The target is the T9SS type A sorting domain-containing protein from Flammeovirga.

Target sequence: MKKYFLLLNVYLCLSIVSFAQDQVDLSDNLKLINGILAINAKSISGEDSFFQLSEKRSKKTVFWEVFREKGTLKRNYAVERLPKGVYNFQFALDGKALYGEVSNVNKDTSLKVYHSADYKRPYFNANLSEDTLSLDGFFAQDEIVEISIKNENEDEDAYNVKVNLDQGKLKTEYILSDLLPGFYVVRAKLKDRTFVRNFNLK

Starting binder sequence: MFYENLSEEELDELYESMLKKVRKGGKLIMSIRFQEEEEDEVFTYFFKIEDAEELEEAFKIFRKGYEKGNADLTYVEFSDE

Every structure here is computed, and every verdict on binding rests on a prediction of the interface rather than a measurement.

What does Val42Ser/Lys48Ala, in the binder's second strand, do to the starting design?

Prediction: Binding is essentially unchanged, and the starting design stays. Ser42 gives up valine's packing against the target's Arg75 but keeps the backbone hydrogen bonds to Lys74 and Asn76, while Ala48 still touches the target's Pro83. Strands pair through their backbones, which may explain the tolerance.

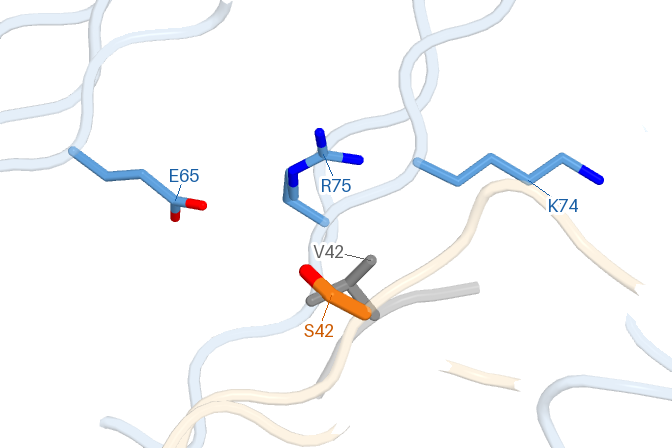
Val42Ser near the target's Glu65, Lys74 and Arg75, with the old binder laid onto the new pose (old side chain gray, new orange, target residues blue). These views use one predicted model apiece and draw its polar contacts as dashes; the text goes by what most predictions agree on, which may be fewer bonds.

How does Phe46Val/Val76Ile, in the second and third strands, compare?

Prediction: It scores far below the starting design and is dropped. Phe46 ordinarily nestles among the target's Phe63, Tyr77, Ala78, Val79, Arg81 and Leu82, and the binder's Val76 meets the target's Val62. The variant has no reliable placement. Valine probably underfills the ring's largely hydrophobic site, though Ile76 may contribute.

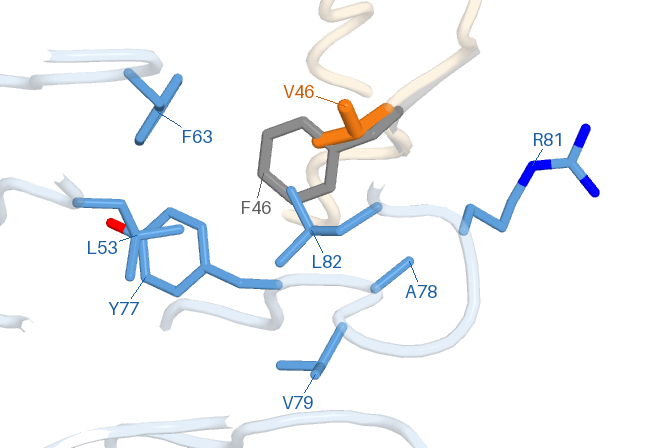
Phe46Val among the target's Phe63, Tyr77, Ala78 and Leu82.

What about Leu14Ile in the first helix, together with Lys48Ile?

Prediction: The pair is predicted to boost binding and becomes the best design so far. Ile48 rests on the target's Pro83, as lysine did, and a branched hydrocarbon plausibly suits that nonpolar ring. Residue 14 has no consistent target contact before or after. The binder also shifts, and neither mutation can be credited alone.

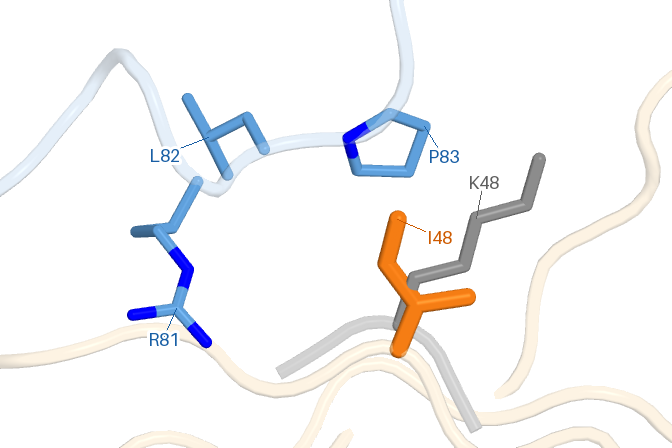
Lys48Ile beside the target's Arg81, Leu82 and Pro83.

With those isoleucines carried forward, what follows from Phe2Leu/Arg33Tyr?

Prediction: Binding is predicted to diminish sharply, so the pair is set aside. Phe2, in the opening loop, lies against the target's Phe63 and Glu65, whereas Leu2 finds no stable partner. In the first strand, Tyr33 reaches the target's Phe63 but forfeits arginine's salt bridge to Glu65. The binder moves, and the new aromatic contact apparently cannot repay the losses.

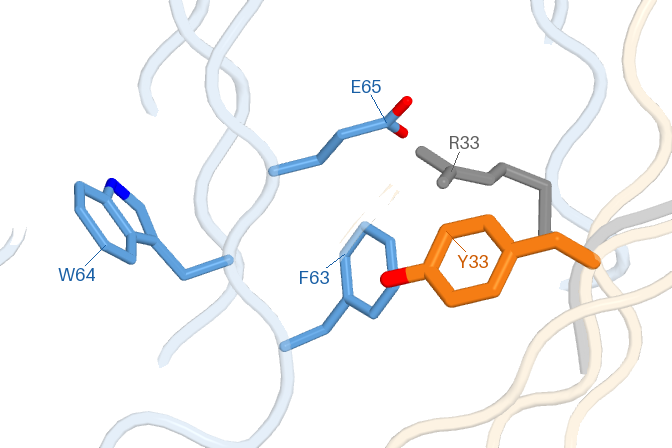
Arg33Tyr near the target's Phe63, Trp64 and Glu65.

How does the second strand take Val42Ala/Phe46Ala?

Prediction: The variant falls far below the best design so far, with no dependable bound arrangement. Val42 normally pairs with the target's Lys74 and Asn76, but it has already accepted a small serine. Suspicion therefore falls on Ala46, whose methyl group cannot span the site between the target's Phe63 and Leu82.

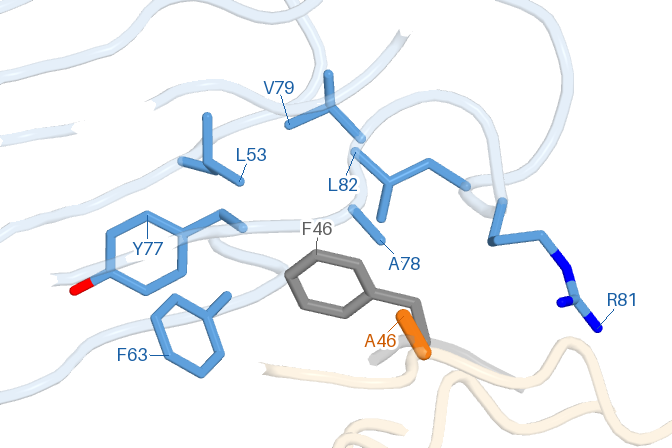
Phe46Ala near the target's Phe63, Tyr77 and Leu82, with the variant laid onto the earlier design's pose.

What happens with Phe47Leu in the second strand and Glu81Gln at the binder's tail?

Prediction: The design scores about level with the best so far, which is retained. Neither position holds a lasting target contact before or after, so there is presumably little at the interface to disturb.

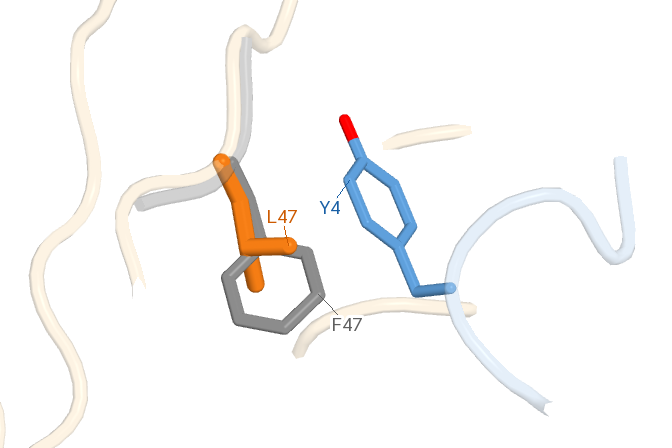
Phe47Leu near the target's Tyr4, with the old binder laid onto the new pose.

Where does Ser17Ile/Ile29Leu, in the first helix and first strand, leave us?

Prediction: It scores above the best design so far and takes its place. Ser17 had no regular partner, but Ile17 packs against the target's Glu152 and Phe183. Leu29 keeps isoleucine's contacts with the target's Val62 and Pro83. As the binder resettles, its Met1 gains packing on Asn127 and Leu128 and a backbone hydrogen bond to Asn198, while its Phe46 leaves Val79. The added nonpolar contact on the helix is a plausible cause, although the mutations are not tested separately.

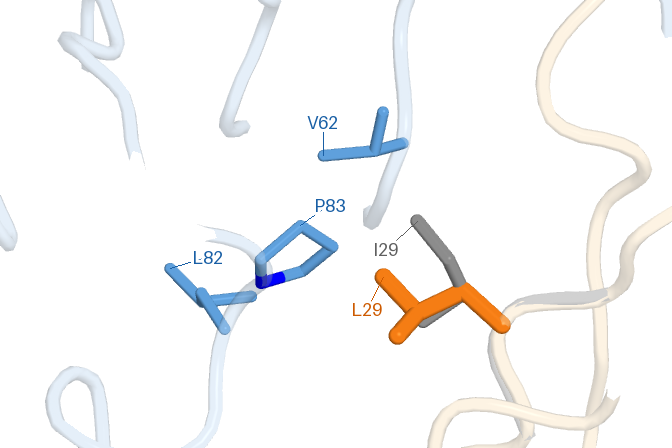
Ile29Leu beside the target's Val62, Leu82 and Pro83, with the old binder laid onto the new pose.

Now that Ile17 and Leu29 are included, what does Glu10Ala/Ser31Val do?

Prediction: It is predicted to diminish binding and is not kept. On the first helix, Ala10 still touches the target's Phe183 but loses glutamate's packing and salt bridge with Lys202. Val31 meets the target's Phe63 just as serine did. The lost charge pair may matter, as may a shift that takes the binder's Met1 off Asn127 and Leu128.

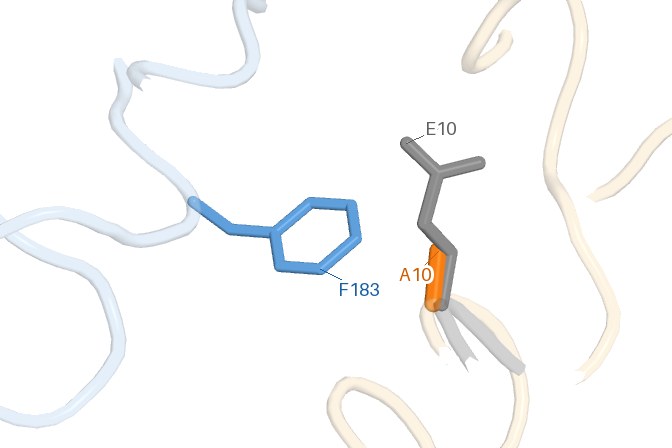
Glu10Ala beside the target's Phe183, with the old binder laid onto the new pose.

And Lys64Glu in the second helix, with Phe78Leu in the closing loop?

Prediction: Binding holds roughly steady, and the best design so far stands. Residue 64 has no settled target contact with either charge. Phe78 leans on the target's Pro83, while Leu78 only grazes Lys60, Val62 and Pro83, suggesting that this ring contributes little.

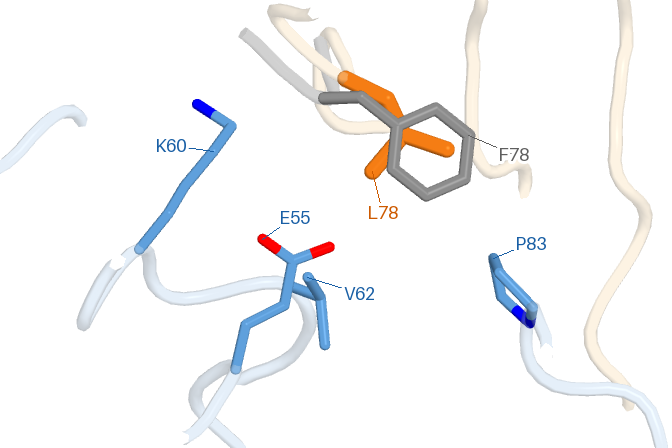
Phe78Leu near the target's Glu55, Lys60, Val62 and Pro83.

What is the effect of Glu13Met/Phe46Tyr?

Prediction: A large drop in binding is predicted, and the pair is discarded. Met13, on the first helix, stays against the target's Phe183 but loses glutamate's hydrogen bond to Asn153. Tyr46 keeps all of phenylalanine's partners, though its hydroxyl could be costly in such nonpolar surroundings. The binder's Met1 and Tyr3 also lose hydrogen bonds to the target's Asn198. The contacts do not settle which mutation is responsible.

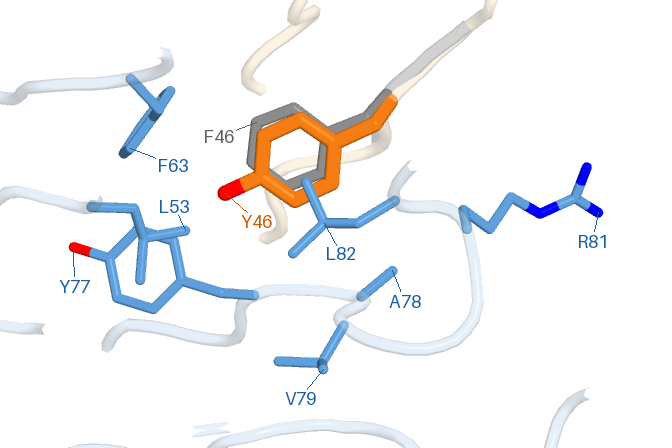
Phe46Tyr among the target's Phe63, Tyr77, Arg81 and Leu82.

How does Leu29Asn/Glu81Gly fare?

Prediction: It lands far below the best design so far. Polar Asn29 abandons leucine's packing on the target's Val62 and Pro83. Glu81, unengaged when it was changed earlier, now lies against the target's Lys60, hydrogen-bonds to the Thr61 backbone and forms a salt bridge with Arg193. Glycine keeps none of this, so either loss could be costly.

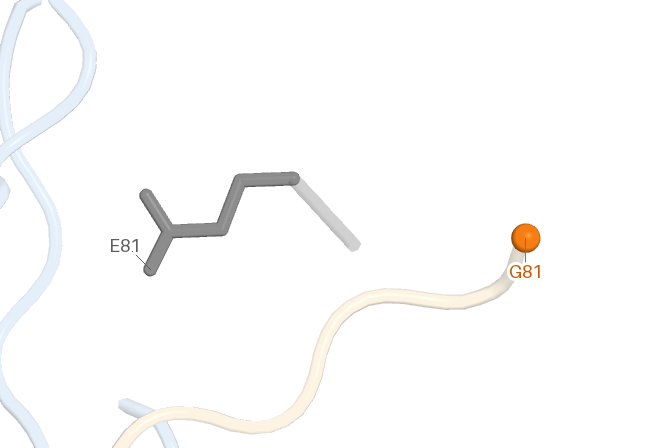
Glu81Gly, with the old binder laid onto the new pose and no target residue close enough to draw.

What comes of Glu4Lys in the opening loop, combined with Glu13Asn?

Prediction: These mutations are predicted to diminish binding greatly and are left behind. Glu4 makes a backbone hydrogen bond with the target's Lys202, which Lys4 scarcely reaches, perhaps because like charges repel. The shorter Asn13 loses the hydrogen bond to the target's Asn153 and only brushes Phe183.

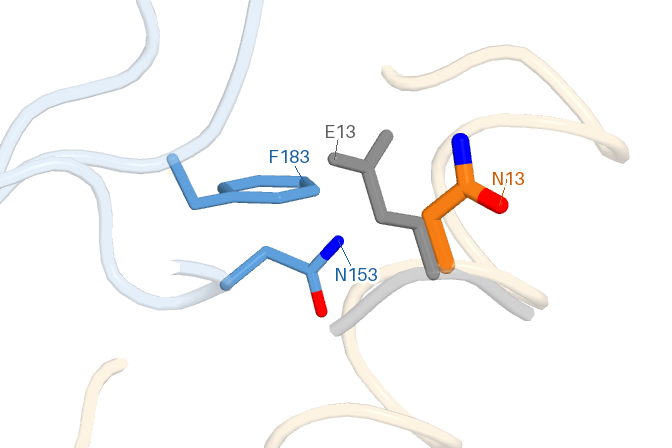
Glu13Asn near the target's Asn153 and Phe183.

What should we expect from Phe2Met/Glu41Asp, both in loops?

Prediction: The variant scores below the best design so far and is not adopted. Met2 settles on the target's Trp64 and Val66 instead of Phe63 and Glu65. Asp41 keeps the contact with the target's Lys74 and adds a hydrogen bond to Asn76. The binder shifts, and its Met1 loses Asn127, Leu128 and Asn198. Taken with Leu2, this suggests that an aromatic ring helps seat the opening loop.

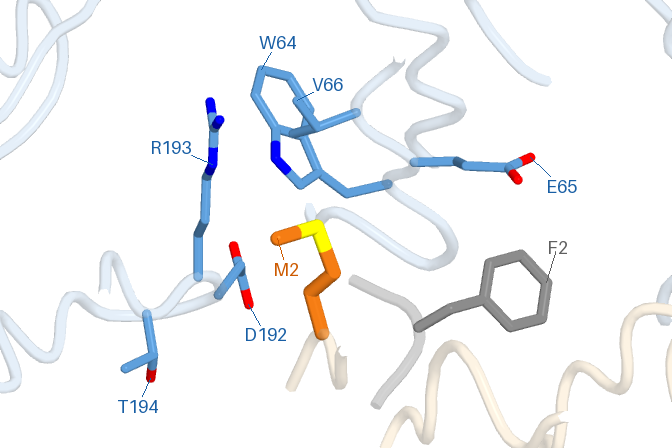
Phe2Met near the target's Trp64, Glu65 and Val66, with the old binder laid onto the new pose.

How do the first and second strands respond to Leu29Glu/Phe43Asn?

Prediction: Binding is predicted to diminish steeply, and no trustworthy complex emerges. Glu29 puts a charge where leucine covered the target's nonpolar Val62 and Pro83, and Asn43 removes a ring that lay against the target's Asn76. Either might unsettle the interface or the binder's own sheet.

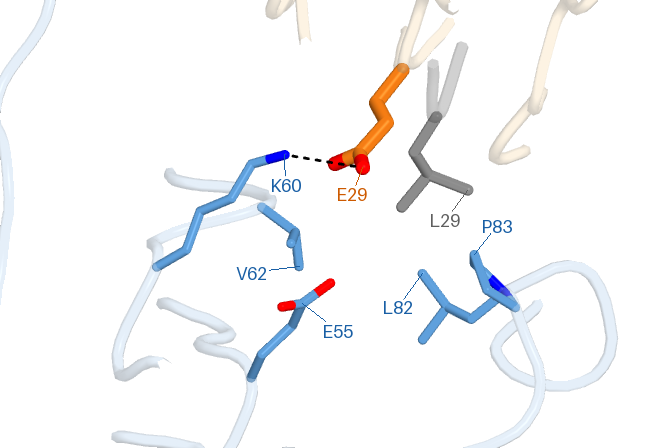
Leu29Glu near the target's Glu55, Lys60, Val62 and Pro83.

What of Leu29Tyr, paired with Asp40Ser just before the second strand?

Prediction: This pair scores far below the best design so far, which remains. Tyr29 hydrogen-bonds to the target's Glu55 and packs against it, Lys60 and Val62, but leaves Pro83. Ser40 loses aspartate's salt bridge to the target's Lys74, and in the shifted complex the binder's Val42 loses its backbone pairing with that lysine. The salt bridge also vanished in the first trial without evident cost, so tyrosine's fit or the frayed pairing seems the likelier cause.

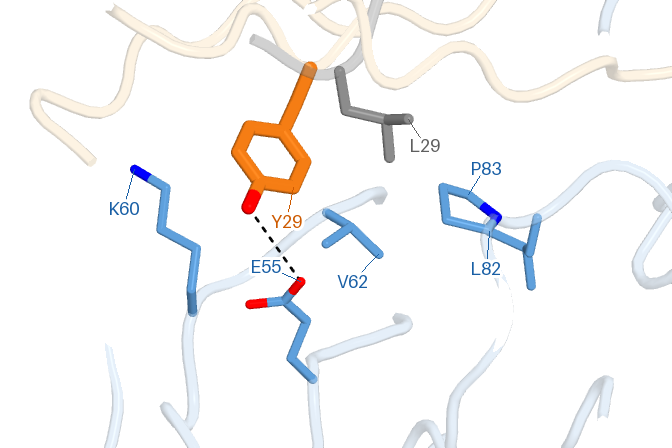
Leu29Tyr among the target's Glu55, Lys60, Val62 and Pro83.

What does Glu13Met/Phe46Leu bring?

Prediction: It is predicted to diminish binding severely, leaving the binder without a credible placement. Met13 replaces the hydrogen-bond partner of the target's Asn153, and Leu46 replaces the ring beside the target's Phe63 and Tyr77. Since Met13 with Tyr46 still gave a defined complex, a flat aromatic side chain seems to seat the binder better than leucine does.

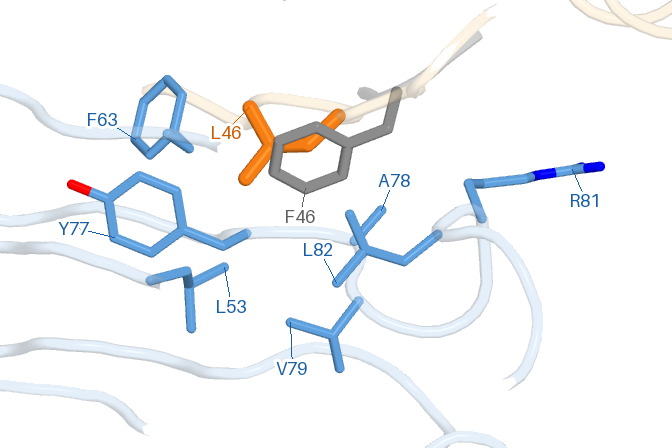
Phe46Leu among the target's Phe63, Tyr77, Ala78 and Leu82.

How does the design respond to Glu10Arg/Leu29Arg?

Prediction: It scores far below the best design so far and is passed over. Arg10 loses glutamate's contacts with the target's Phe183 and Lys202, and the lysine may repel it. Arg29 gains a salt bridge to the target's Glu55 and keeps Val62, but leaves Pro83. The binder shifts, bringing its Arg33 near the target's like-charged Arg75. As with Tyr29, reaching Glu55 does not appear to compensate.

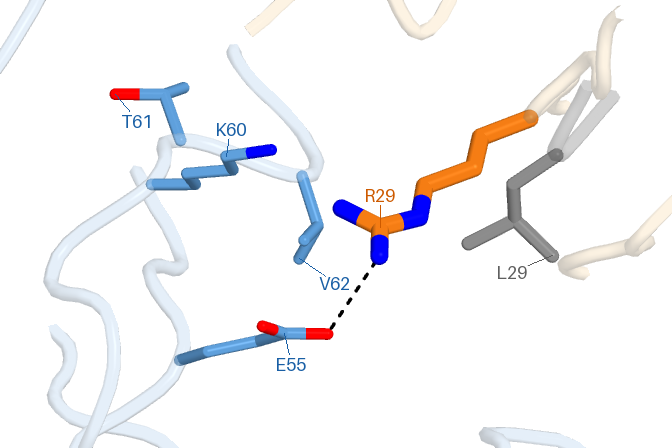
Leu29Arg near the target's Glu55, Lys60, Thr61 and Val62, with the old binder laid onto the new pose.

The best design overall comes from the seventh trial. It carries Leu14Ile/Ser17Ile/Ile29Leu/Lys48Ile and scores above the starting design, with a confidently predicted interface.

Final binder sequence: MFYENLSEEELDEIYEIMLKKVRKGGKLLMSIRFQEEEEDEVFTYFFIIEDAEELEEAFKIFRKGYEKGNADLTYVEFSDE

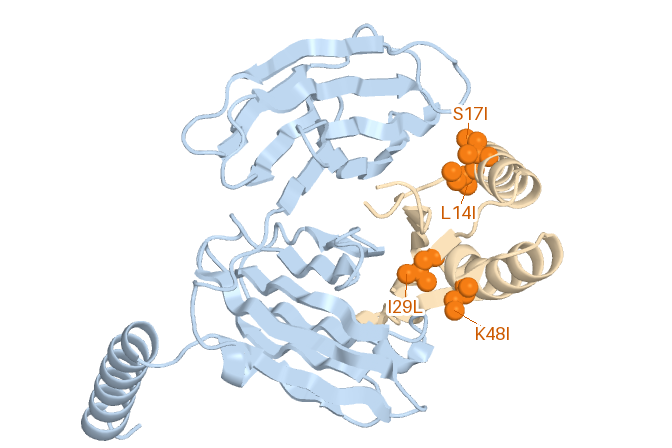
The whole final complex, with the target pale blue, the binder pale orange and the side chains that differ from the start as orange spheres.

What, then, does this target want from a binder? Because every trial changes two residues, preferences at single positions are inferences. The predictions favor a strand whose residues 42 and 44 pair with the target's backbone at Lys74, Asn76 and Ala78, followed by Phe46 in the site lined by the target's Phe63, Tyr77 and Leu82. Nearby, they favor aliphatic side chains: Leu29 against the target's Val62 and Pro83, and Ile48 against Pro83.

On the first helix, they favor Ile14 and Ile17 over the target's Phe183, with Glu10 and Glu13 reaching its Lys202 and Asn153. Phe2 and Arg33 are best kept beside the target's Glu65, and the binder's opening residues against its Leu128 and Asn198. Binder positions 47, 64 and 78 appear more forgiving.

The predictions argue against shrinking Phe46 or adding a hydroxyl to it, placing polar, charged or bulky side chains at binder position 29, and putting positive charge near the target's Lys202.